The target is a PqqD family protein from the Bacteria candidate phyla.

Target sequence: MEESFKPRISCRFKIRQDIESWIGFFETRGVLTFNEAGAFIAGQMEGGKTIRQIGEAAKDRFPNMEDPMNEVISIAEQLKEAGLFE

Starting antibody, heavy chain then light chain, each numbered sequentially: VH: QVQLVQSGAEVKKPGSSVKVSCKASGGSFSNAVISWVRQAPGQGLEWMGGIFIKYRDINYAQKFQGRVTITADESTSTAYMELSSLRSEDTAVYYCARSLRNLKRGIYLNFGALAIWGQGTTVTVSS VL: QSALTQPASVSASPGQSITISCTGTSSEIGKTSYISWYQQHPGKAPKLLIFDVSKRPSGVSHRFSGSKSGNTASLTISGLQAEDEADYYCASKRIFVPLVFGTGTKVTVL

This is the structural model for those sequences.
Amino acid sequence: MEESFKPRISCRFKIRQDIESWIGFFETRGVLTFNEAGAFIAGQMEGGKTIRQIGEAAKDRFPNMEDPMNEVISIAEQLKEAGLFE
Amino acid sequence: QVQLVQSGAEVKKPGSSVKVSCKASGGSFSNAVISWVRQAPGQGLEWMGGIFIKYRDINYAQKFQGRVTITADESTSTAYMELSSLRSEDTAVYYCARSLRNLKRGIYLNFGALAIWGQGTTVTVSS
Amino acid sequence: QSALTQPASVSASPGQSITISCTGTSSEIGKTSYISWYQQHPGKAPKLLIFDVSKRPSGVSHRFSGSKSGNTASLTISGLQAEDEADYYCASKRIFVPLVFGTGTKVTVL
């Protein structure tokens, strides 16, 4: 996935914090489970930021994350494969 | 220690229904993601469906859509799988299993890796 | 329908190493890291050996290791012991797609 790509998740996607996780809701498709970093990364996919910019934001927010760019690309590719981008 | 204990063996006639129970102990039931997997004699494992109990998120494999009903009762920490219109091909061992919860991943998939298994319930369908 | 392909059987002598392959499509194996392996002794429930391609749950021997290359996942059992004689299944999962099991491999310790 190109670092200049601007991912945009469907506006029907909602993330809610649970005790130790974040839960993403898509109407009839079901429920996704995120950790804190995953929920933050997915939340950045509003169409206004490139993969690179999201990676930089993730590095700033989670400085101990081993490979922020790889995590952003991995999440974006999974959501794209599931048909969840606009 | 989390454990899943299933109801006992059943012998059923074609056309009837069976309801298998799966009682959980030793962990949070509301956070459980429970799958049902069957195995016919001499055959492999086949995922039937599952439930994320807290959110009542129920998923069925297409093969079983319309014949399987998955429910849960939080007051008794018990999940249920009911299979209707039984045929001889439904003779199998039916397992419940709880998904691994791995918060080290950015996304971890409900109904994924099955970490804890019940002992199995043998259902025999014969005339 | 879309079961992952495994060899029907594999055998080796005690102390040897074996590798069990699990092959699917690019979407079933190549593009996912949600791949698990299960051991099943006769008459018993399956037991999770490997999750996320290569990770072991607590209490699973380091003799079991997992890997993936292209559209093939692999389980390796090193230092084969009599107790390893069992059936082995791979499985793959993707977002909103049902869990898919492999066809199973019977391991015989000679």

Every structure and every effect on binding described here is computed from models, not measured at the bench.

## Trial 1: heavy-chain Arg101→Leu, light-chain Phe96→Ser

If the parent sequence is edited by heavy-chain Arg101→Leu and light-chain Phe96→Ser, it is predicted to bind the target far less strongly. The parent sequence stays as it is.

Light-chain Phe96, in CDR-L3, packs against the target's Phe26, Arg29, Gly30, Leu32 and Leu84 in the parent. Ser96 only grazes Phe26. Heavy-chain Arg101, in CDR-H3, hydrogen-bonds to the target's Ser21, and Leu101 finds no steady partner. Heavy-chain Leu103 also loses its packing on Glu20. A likely reason is that serine is too small and polar to replace an aromatic ring on this largely nonpolar patch, though the paired changes can't be separated here.

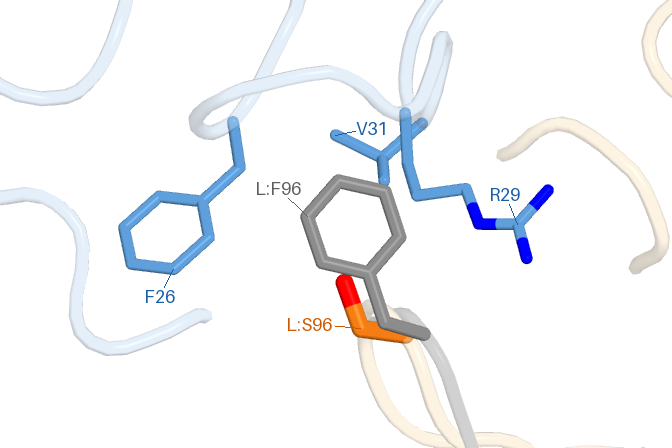
Light-chain Phe96→Ser, with the old binder laid onto the new pose: old side chain in gray, new one in orange, and the target's Phe26, Arg29 and Val31 in blue. Each close-up shows one of several predicted models, with close polar atoms joined by dashes; the text goes by what most predictions agree on, which may be fewer bonds.

## Trial 2: heavy-chain Gly106→Pro, light-chain Ile29→Val

Binding with heavy-chain Gly106→Pro and light-chain Ile29→Val is predicted to improve. Both changes are carried forward into a new parent sequence.

Heavy-chain position 106 sits in CDR-H3. Gly106 pairs backbone to backbone with the target's Asn35, and its backbone also hydrogen-bonds to Glu71. Pro106 keeps the Asn35 pairing, gives up Glu71 and packs on Ile75. Light-chain residue 29, in CDR-L1, has no steady target contact before or after. Elsewhere, light-chain Lys31 gains a salt bridge with the target's Glu81. Proline probably helps by offering nonpolar surface that glycine lacks, but the credit formally belongs to the pair.

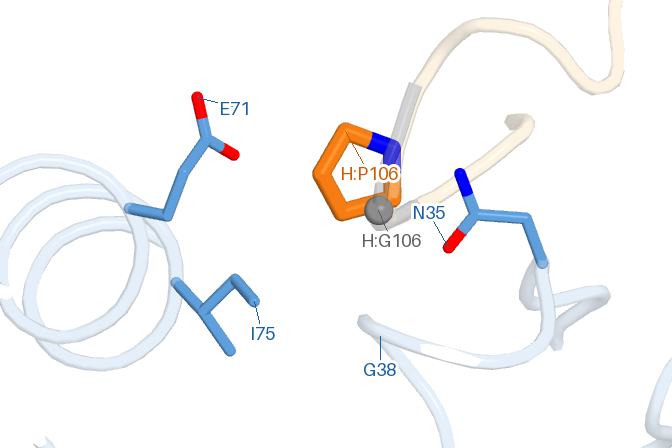
Heavy-chain Gly106→Pro beside the target's Asn35, Gly38, Glu71 and Ile75.

## Trial 3: heavy-chain Leu103→His, heavy-chain Pro106→Gly

Against the parent sequence, the heavy-chain Leu103→His, Pro106→Gly mutant is expected to lose on affinity. Neither change is kept.

Leu103, in CDR-H3, packs on the target's Glu20 and Ser21 while its backbone hydrogen-bonds to Asn35. His103 retains only the backbone bond. Gly106 restores the earlier arrangement: the backbone bond to Glu71 returns and the packing on Ile75 goes. Heavy-chain Asp57 and Tyr55 both pick up contacts with Val31, and Tyr108 packs on Phe34, yet the forecast still falls. Lost side-chain packing at both positions is the plausible cause, with the shares unknown.

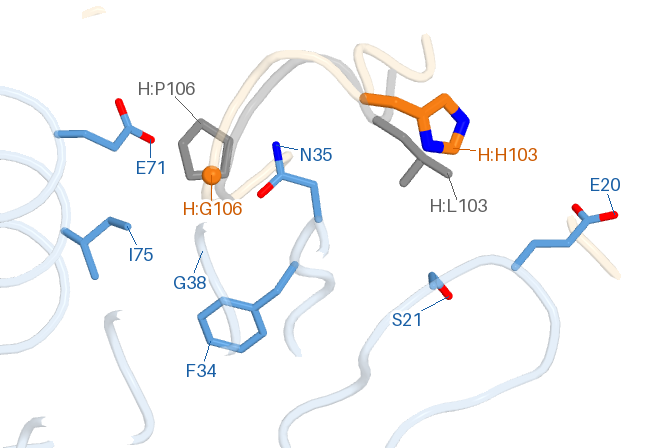
Heavy-chain Pro106→Gly and Leu103→His, with the target's Glu20, Ser21, Phe34, Asn35, Gly38, Glu71 and Ile75.

## Trial 4: heavy-chain Lys54→Asn, light-chain Ile95→Tyr

If heavy-chain Lys54→Asn and light-chain Ile95→Tyr are introduced together, the antibody is predicted to bind less strongly. The parent sequence stands.

Heavy-chain Lys54, in CDR-H2, forms a salt bridge with the target's Asp18; Asn54 merely comes near it. Light-chain Ile95, in CDR-L3, packs on Leu32, Gln78 and Ala82. Tyr95 keeps the first two, exchanges Ala82 for Leu79 and adds a backbone hydrogen bond to Gln78. Heavy-chain Arg105 gains a salt bridge with Glu71, while Pro106 loses Ile75. Since asparagine carries no charge to pair with Asp18, the change at 54 may account for much of the loss, but tyrosine's part is unresolved.

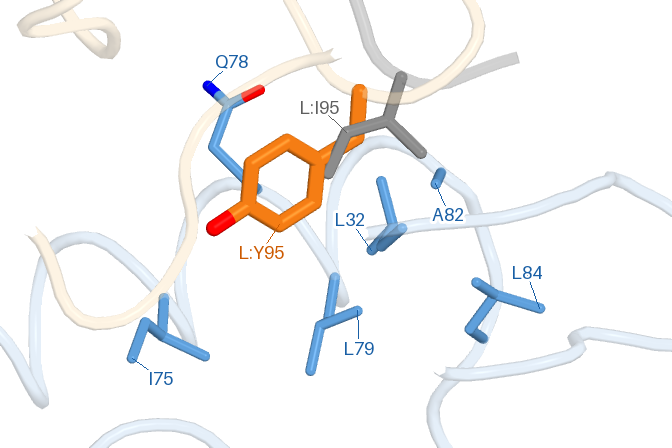
Light-chain Ile95→Tyr, with the target's Leu32, Ile75, Gln78, Leu79, Ala82 and Leu84.

## Trial 5: heavy-chain Phe52→Val, heavy-chain Pro106→Val

Binding with heavy-chain Phe52→Val and Pro106→Val is predicted to worsen. The parent sequence is retained.

Phe52, in CDR-H2, packs on the target's Ile23 and Val31. Val52 holds neither steadily. At position 106, valine preserves the backbone pairing with Asn35 and packs on Gly38, Glu71 and Ile75, a broader footing than proline has. The contacts at 106 therefore don't explain the decline. The shorter side chain at 52 is the likelier culprit, because it is nonpolar like phenylalanine but much smaller.

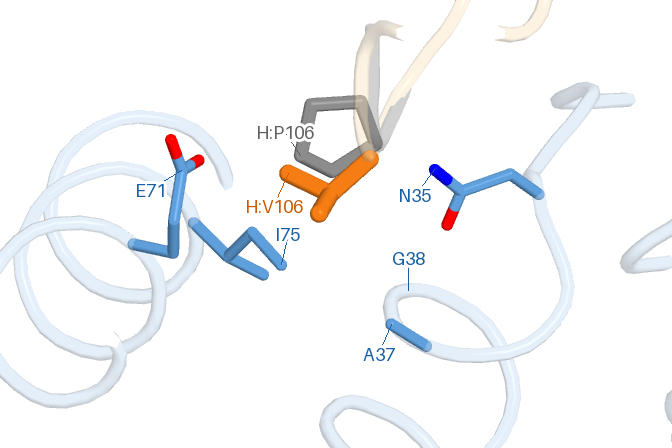
Heavy-chain Pro106→Val, with the target's Asn35, Ala37, Gly38, Glu71 and Ile75.

## Trial 6: heavy-chain Phe52→Thr, light-chain Tyr34→His

Against the parent sequence, the mutant with heavy-chain Phe52→Thr and light-chain Tyr34→His is expected to lose heavily on affinity. Nothing is carried forward.

Thr52 gives up the packing on Ile23 and has only a marginal approach to Val31. Light-chain Tyr34, in CDR-L1, both packs on and hydrogen-bonds to the target's Gln78; His34 keeps the hydrogen bond alone. Heavy-chain Asn110 also loses its hydrogen bond to Thr33. Threonine is small and partly polar, so it probably serves poorly beside Ile23 and Val31. How much the histidine adds to the damage can't be told.

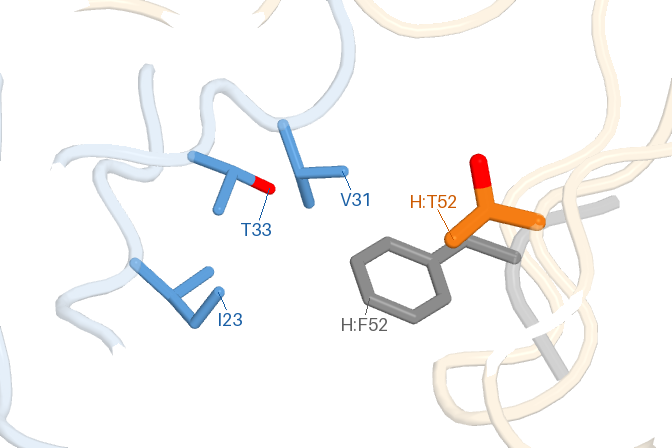
Heavy-chain Phe52→Thr, with the target's Ile23, Val31 and Thr33.

## Trial 7: heavy-chain Ile107→Ser, light-chain Ser27→Gly

If heavy-chain Ile107→Ser and light-chain Ser27→Gly are made, the antibody is predicted to bind far less strongly. The parent sequence remains.

Heavy-chain Ile107, in CDR-H3, packs on the target's Phe34 and Ile75. Ser107 has no such packing, only a backbone hydrogen bond to Asn35. Light-chain Ser27, in CDR-L1, lies at the edge of reach of Glu81, and Gly27 has no steady contact. A new salt bridge between heavy-chain Arg105 and the target's Glu71 doesn't rescue the forecast. The probable reason is that a small polar side chain replaces a nonpolar one against nonpolar neighbors.

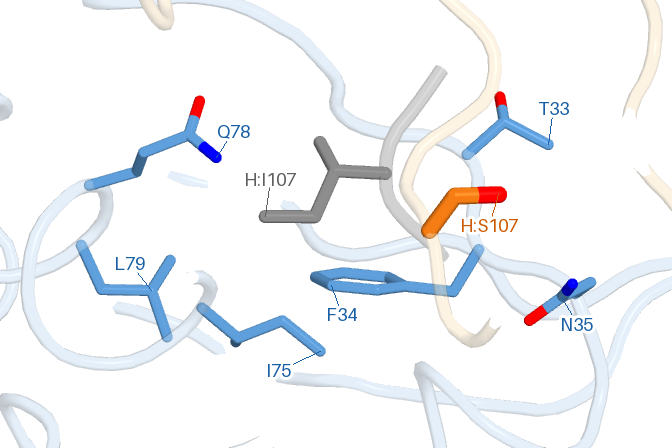
Heavy-chain Ile107→Ser, with the target's Thr33, Phe34, Asn35, Ile75, Gln78 and Leu79.

## Trial 8: heavy-chain Lys104→Gly

Binding with heavy-chain Lys104→Gly is predicted to hold at about the same level. The parent sequence is left unchanged.

Lys104, in CDR-H3, passes close to the target's Asn35 without settling on it, and Gly104 does the same. No other contact shifts. The lysine's charge apparently finds no useful partner here, so removing the side chain costs little.

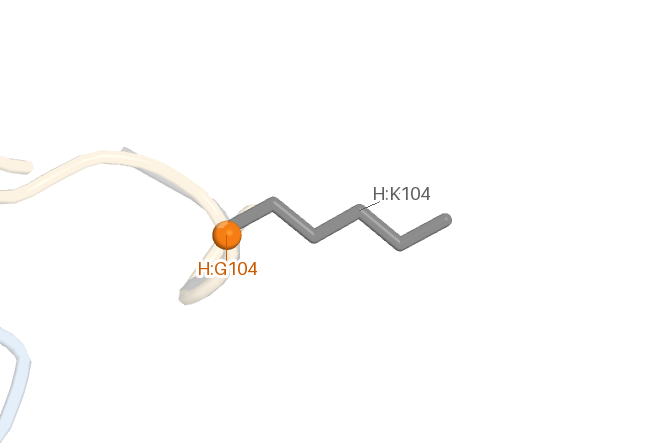
Heavy-chain Lys104→Gly, where no target residue is close enough to be drawn.

## Trial 9: heavy-chain Asp57→Gly, light-chain Tyr34→Trp

Against the parent sequence, the mutant with heavy-chain Asp57→Gly and light-chain Tyr34→Trp is expected to lose on affinity. Both changes are dropped.

Heavy-chain Asp57, in CDR-H2, packs on the target's Val31; Gly57 has no side chain with which to do so. Light-chain Trp34 still packs on Gln78 but lacks the hydrogen bond that Tyr34 makes. Heavy-chain Leu103 loses Ser21, and light-chain Phe96 loses Val31. Missing contacts on both chains fit the decline, without showing which change matters more.

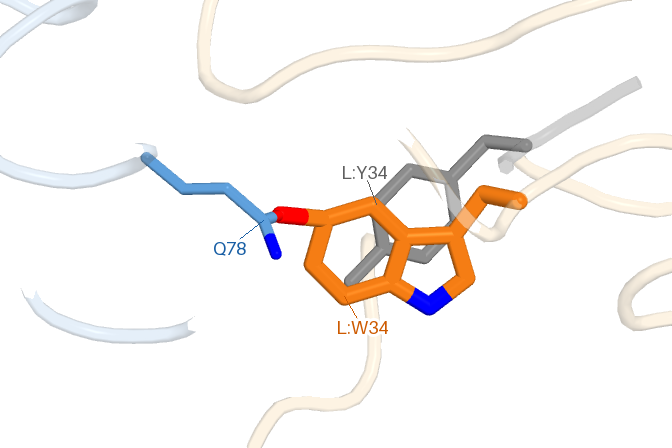
Light-chain Tyr34→Trp beside the target's Gln78.

## Trial 10: heavy-chain Arg101→Gln, heavy-chain Arg105→Tyr

If heavy-chain Arg101→Gln and Arg105→Tyr are combined, the antibody is predicted to bind about as strongly as before. The parent sequence stays in place.

Arg101 hydrogen-bonds to the target's Ser21, and Gln101 has no steady contact. Position 105, also in CDR-H3, hydrogen-bonds to Asn35 through its backbone, with arginine and tyrosine alike. That bond doesn't rely on the side chain, which probably explains why the swap at 105 is tolerated. The bond to Ser21 seems to be worth little.

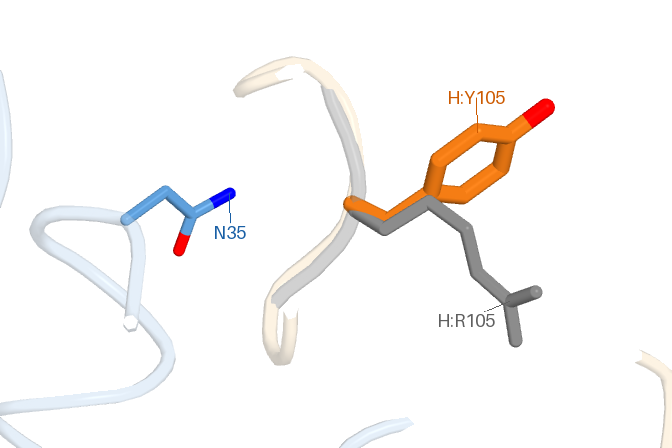
Heavy-chain Arg105→Tyr beside the target's Asn35.

## Trial 11: heavy-chain Tyr108→Ser

Binding with heavy-chain Tyr108→Ser is predicted to improve. The change is carried forward, and the mutant becomes the parent sequence.

Position 108, in CDR-H3, pairs backbone to backbone with the target's Thr33 and packs on it. Ser108 does both, just as Tyr108 does, and nothing else changes. The contacts thus give no reason for the gain. They show only that the large aromatic ring isn't needed to hold Thr33. As this change stands alone, the improvement is its own.

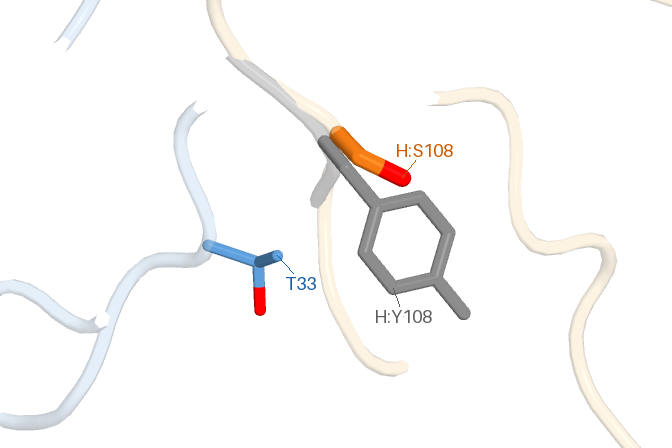
Heavy-chain Tyr108→Ser beside the target's Thr33.

## Trial 12: heavy-chain Ile107→Leu, light-chain Ser33→Asp

Against the parent sequence, the mutant with heavy-chain Ile107→Leu and light-chain Ser33→Asp is expected to win on affinity. Both changes are carried forward.

Heavy-chain Leu107 keeps the packing on Phe34 and Ile75 and adds Gln78. Light-chain Asp33, in CDR-L1, comes only loosely near Asn70 and Ser74, where Ser33 has no steady contact. Heavy-chain Arg105 now forms a salt bridge with Glu71 and a hydrogen bond to Ser74, and the Asp57 side chain hydrogen-bonds to the backbone of Val31. In exchange, Phe52 loses Ile23 and Pro106 loses Ile75. Leucine probably suits this spot because it stays nonpolar while touching more of the target, but the aspartate may contribute too.

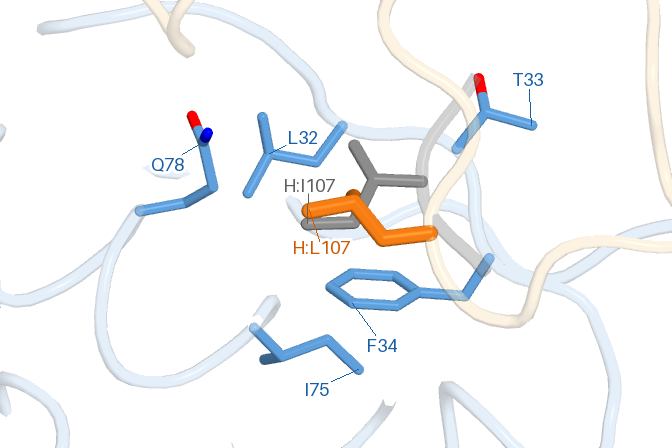
Heavy-chain Ile107→Leu, with the target's Leu32, Thr33, Phe34, Ile75 and Gln78.

## Trial 13: heavy-chain Asp57→Glu

If heavy-chain Asp57→Glu is made, the antibody is predicted to bind about as strongly. The parent sequence is unchanged.

Asp57 packs on the target's Gly30 and Val31, and its side chain hydrogen-bonds to the backbone of Val31. Glu57 keeps that bond and the packing on Gly30 but not the packing on Val31. Light-chain Lys55 gains a salt bridge with Glu66. Both residues carry the same acidic group, which likely explains the near-equal result.

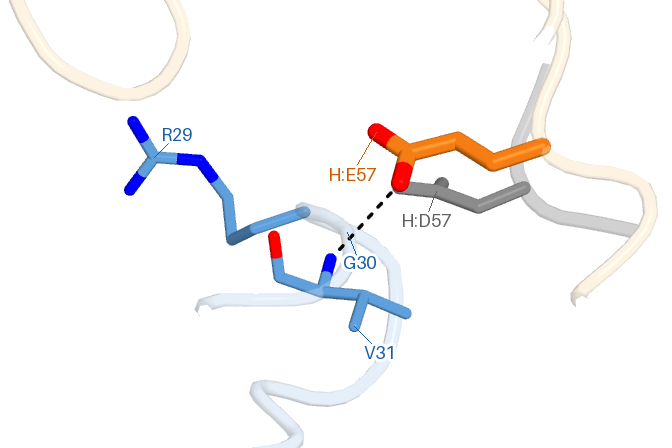
Heavy-chain Asp57→Glu, with the target's Arg29, Gly30 and Val31.

## Trial 14: light-chain Lys93→Arg

Binding with light-chain Lys93→Arg is predicted to worsen. The parent sequence is kept.

Lys93, in CDR-L3, is only marginally near the target's Gln78, and Arg93 has no steady contact. The visible differences lie elsewhere: heavy-chain Arg105 loses both Glu71 and Ser74, and Asp57 loses its bond to Val31, while Phe52 regains Ile23 and light-chain Tyr34 regains its bond to Gln78. Lysine and arginine share a positive charge, so the contacts at 93 itself don't explain the drop.

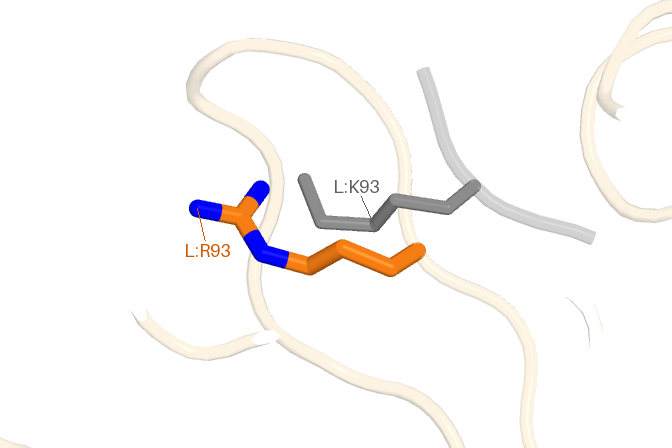
Light-chain Lys93→Arg, where no target residue is close enough to be drawn.

## Trial 15: heavy-chain Arg101→His

Against the parent sequence, the heavy-chain Arg101→His mutant is expected to tie on affinity, or nearly so. It isn't carried forward.

In this parent, Arg101 only skims the target's Glu20 and Ser21, and His101 has no steady contact. Little is there to lose, which fits the flat forecast.

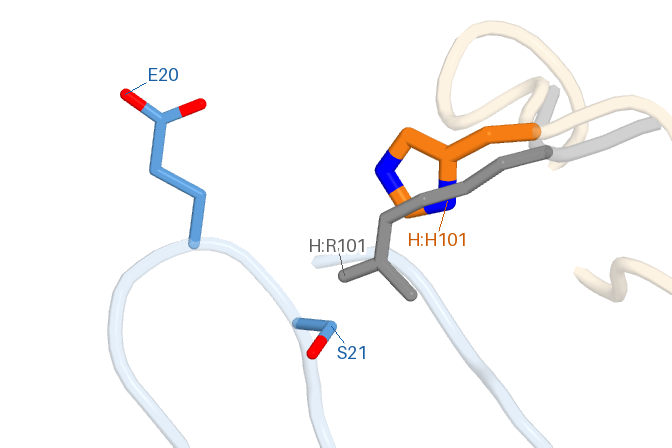
Heavy-chain Arg101→His, with the target's Glu20 and Ser21.

## Trial 16: heavy-chain Lys104→Asn, heavy-chain Ser108→Asn

If heavy-chain Lys104→Asn and Ser108→Asn are made together, the antibody is predicted to bind about as strongly. The parent sequence stays.

Asn104 remains loosely near the target's Asn35, as Lys104 is. Asn108 keeps both the backbone pairing with Thr33 and the packing on it. Heavy-chain Tyr55 loses its packing on Phe25, at no clear cost. Asparagine is still fairly small and polar, which may be why it is accepted at 108.

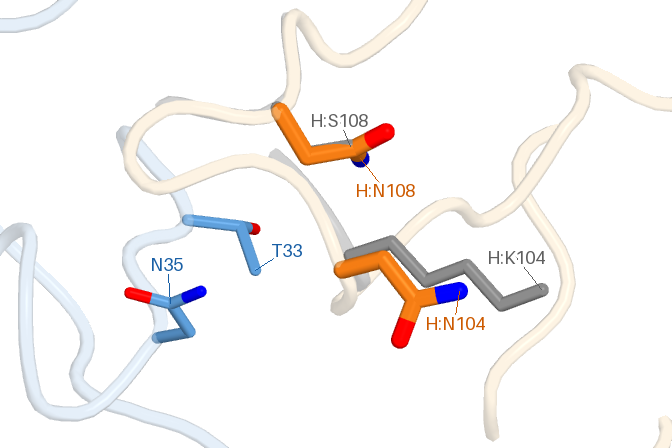
Heavy-chain Ser108→Asn and Lys104→Asn, with the target's Thr33 and Asn35.

## The overall best

The best design carries heavy-chain Gly106→Pro, Ile107→Leu and Tyr108→Ser, with light-chain Ile29→Val and Ser33→Asp. It is predicted to bind far more strongly than the starting antibody.

Final sequence: VH: QVQLVQSGAEVKKPGSSVKVSCKASGGSFSNAVISWVRQAPGQGLEWMGGIFIKYRDINYAQKFQGRVTITADESTSTAYMELSSLRSEDTAVYYCARSLRNLKRPLSLNFGALAIWGQGTTVTVSS VL: QSALTQPASVSASPGQSITISCTGTSSEVGKTDYISWYQQHPGKAPKLLIFDVSKRPSGVSHRFSGSKSGNTASLTISGLQAEDEADYYCASKRIFVPLVFGTGTKVTVL

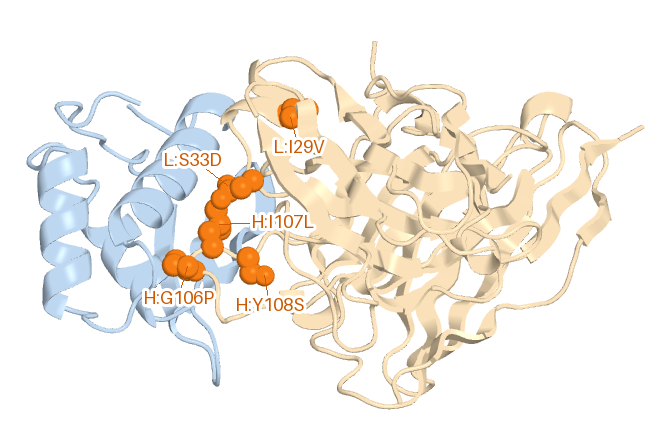
The whole final complex, with the target in pale blue, the binder in pale orange, and the side chains that differ from the start as orange spheres.

## What this target wants from a binder

The predictions favor nonpolar side chains where the target is nonpolar. On the heavy chain, that means an aromatic at 52, beside Val31, and leucine or isoleucine at 107, against Phe34 and Ile75. On the light chain, it means phenylalanine at 96. Small or polar replacements at these positions all appear in losing mutants, though always with a second change. Leucine at heavy-chain 103 and proline at 106 are also favored, with the same caution.

Charge seems to matter at the heavy chain's CDR-H2. Lysine at 54 can pair with Asp18, and an acidic residue at 57 can reach the backbone of Val31; aspartate and glutamate do about equally well there, while glycine features in a loss.

Heavy-chain 108 favors serine over tyrosine, the clearest single-change gain, although the contacts don't say why. Heavy-chain 101 and 104 tolerate several side chains. Position 105 tolerates tyrosine in an earlier parent, before its arginine reaches Glu71, so that freedom may not carry over.

On the light chain, lysine at 93 is better left alone. Tyrosine at 34 and isoleucine at 95 are the safer choices, since their replacements occur only in losing pairs. Above all, the predictions advise against trading buried nonpolar packing for small polar groups.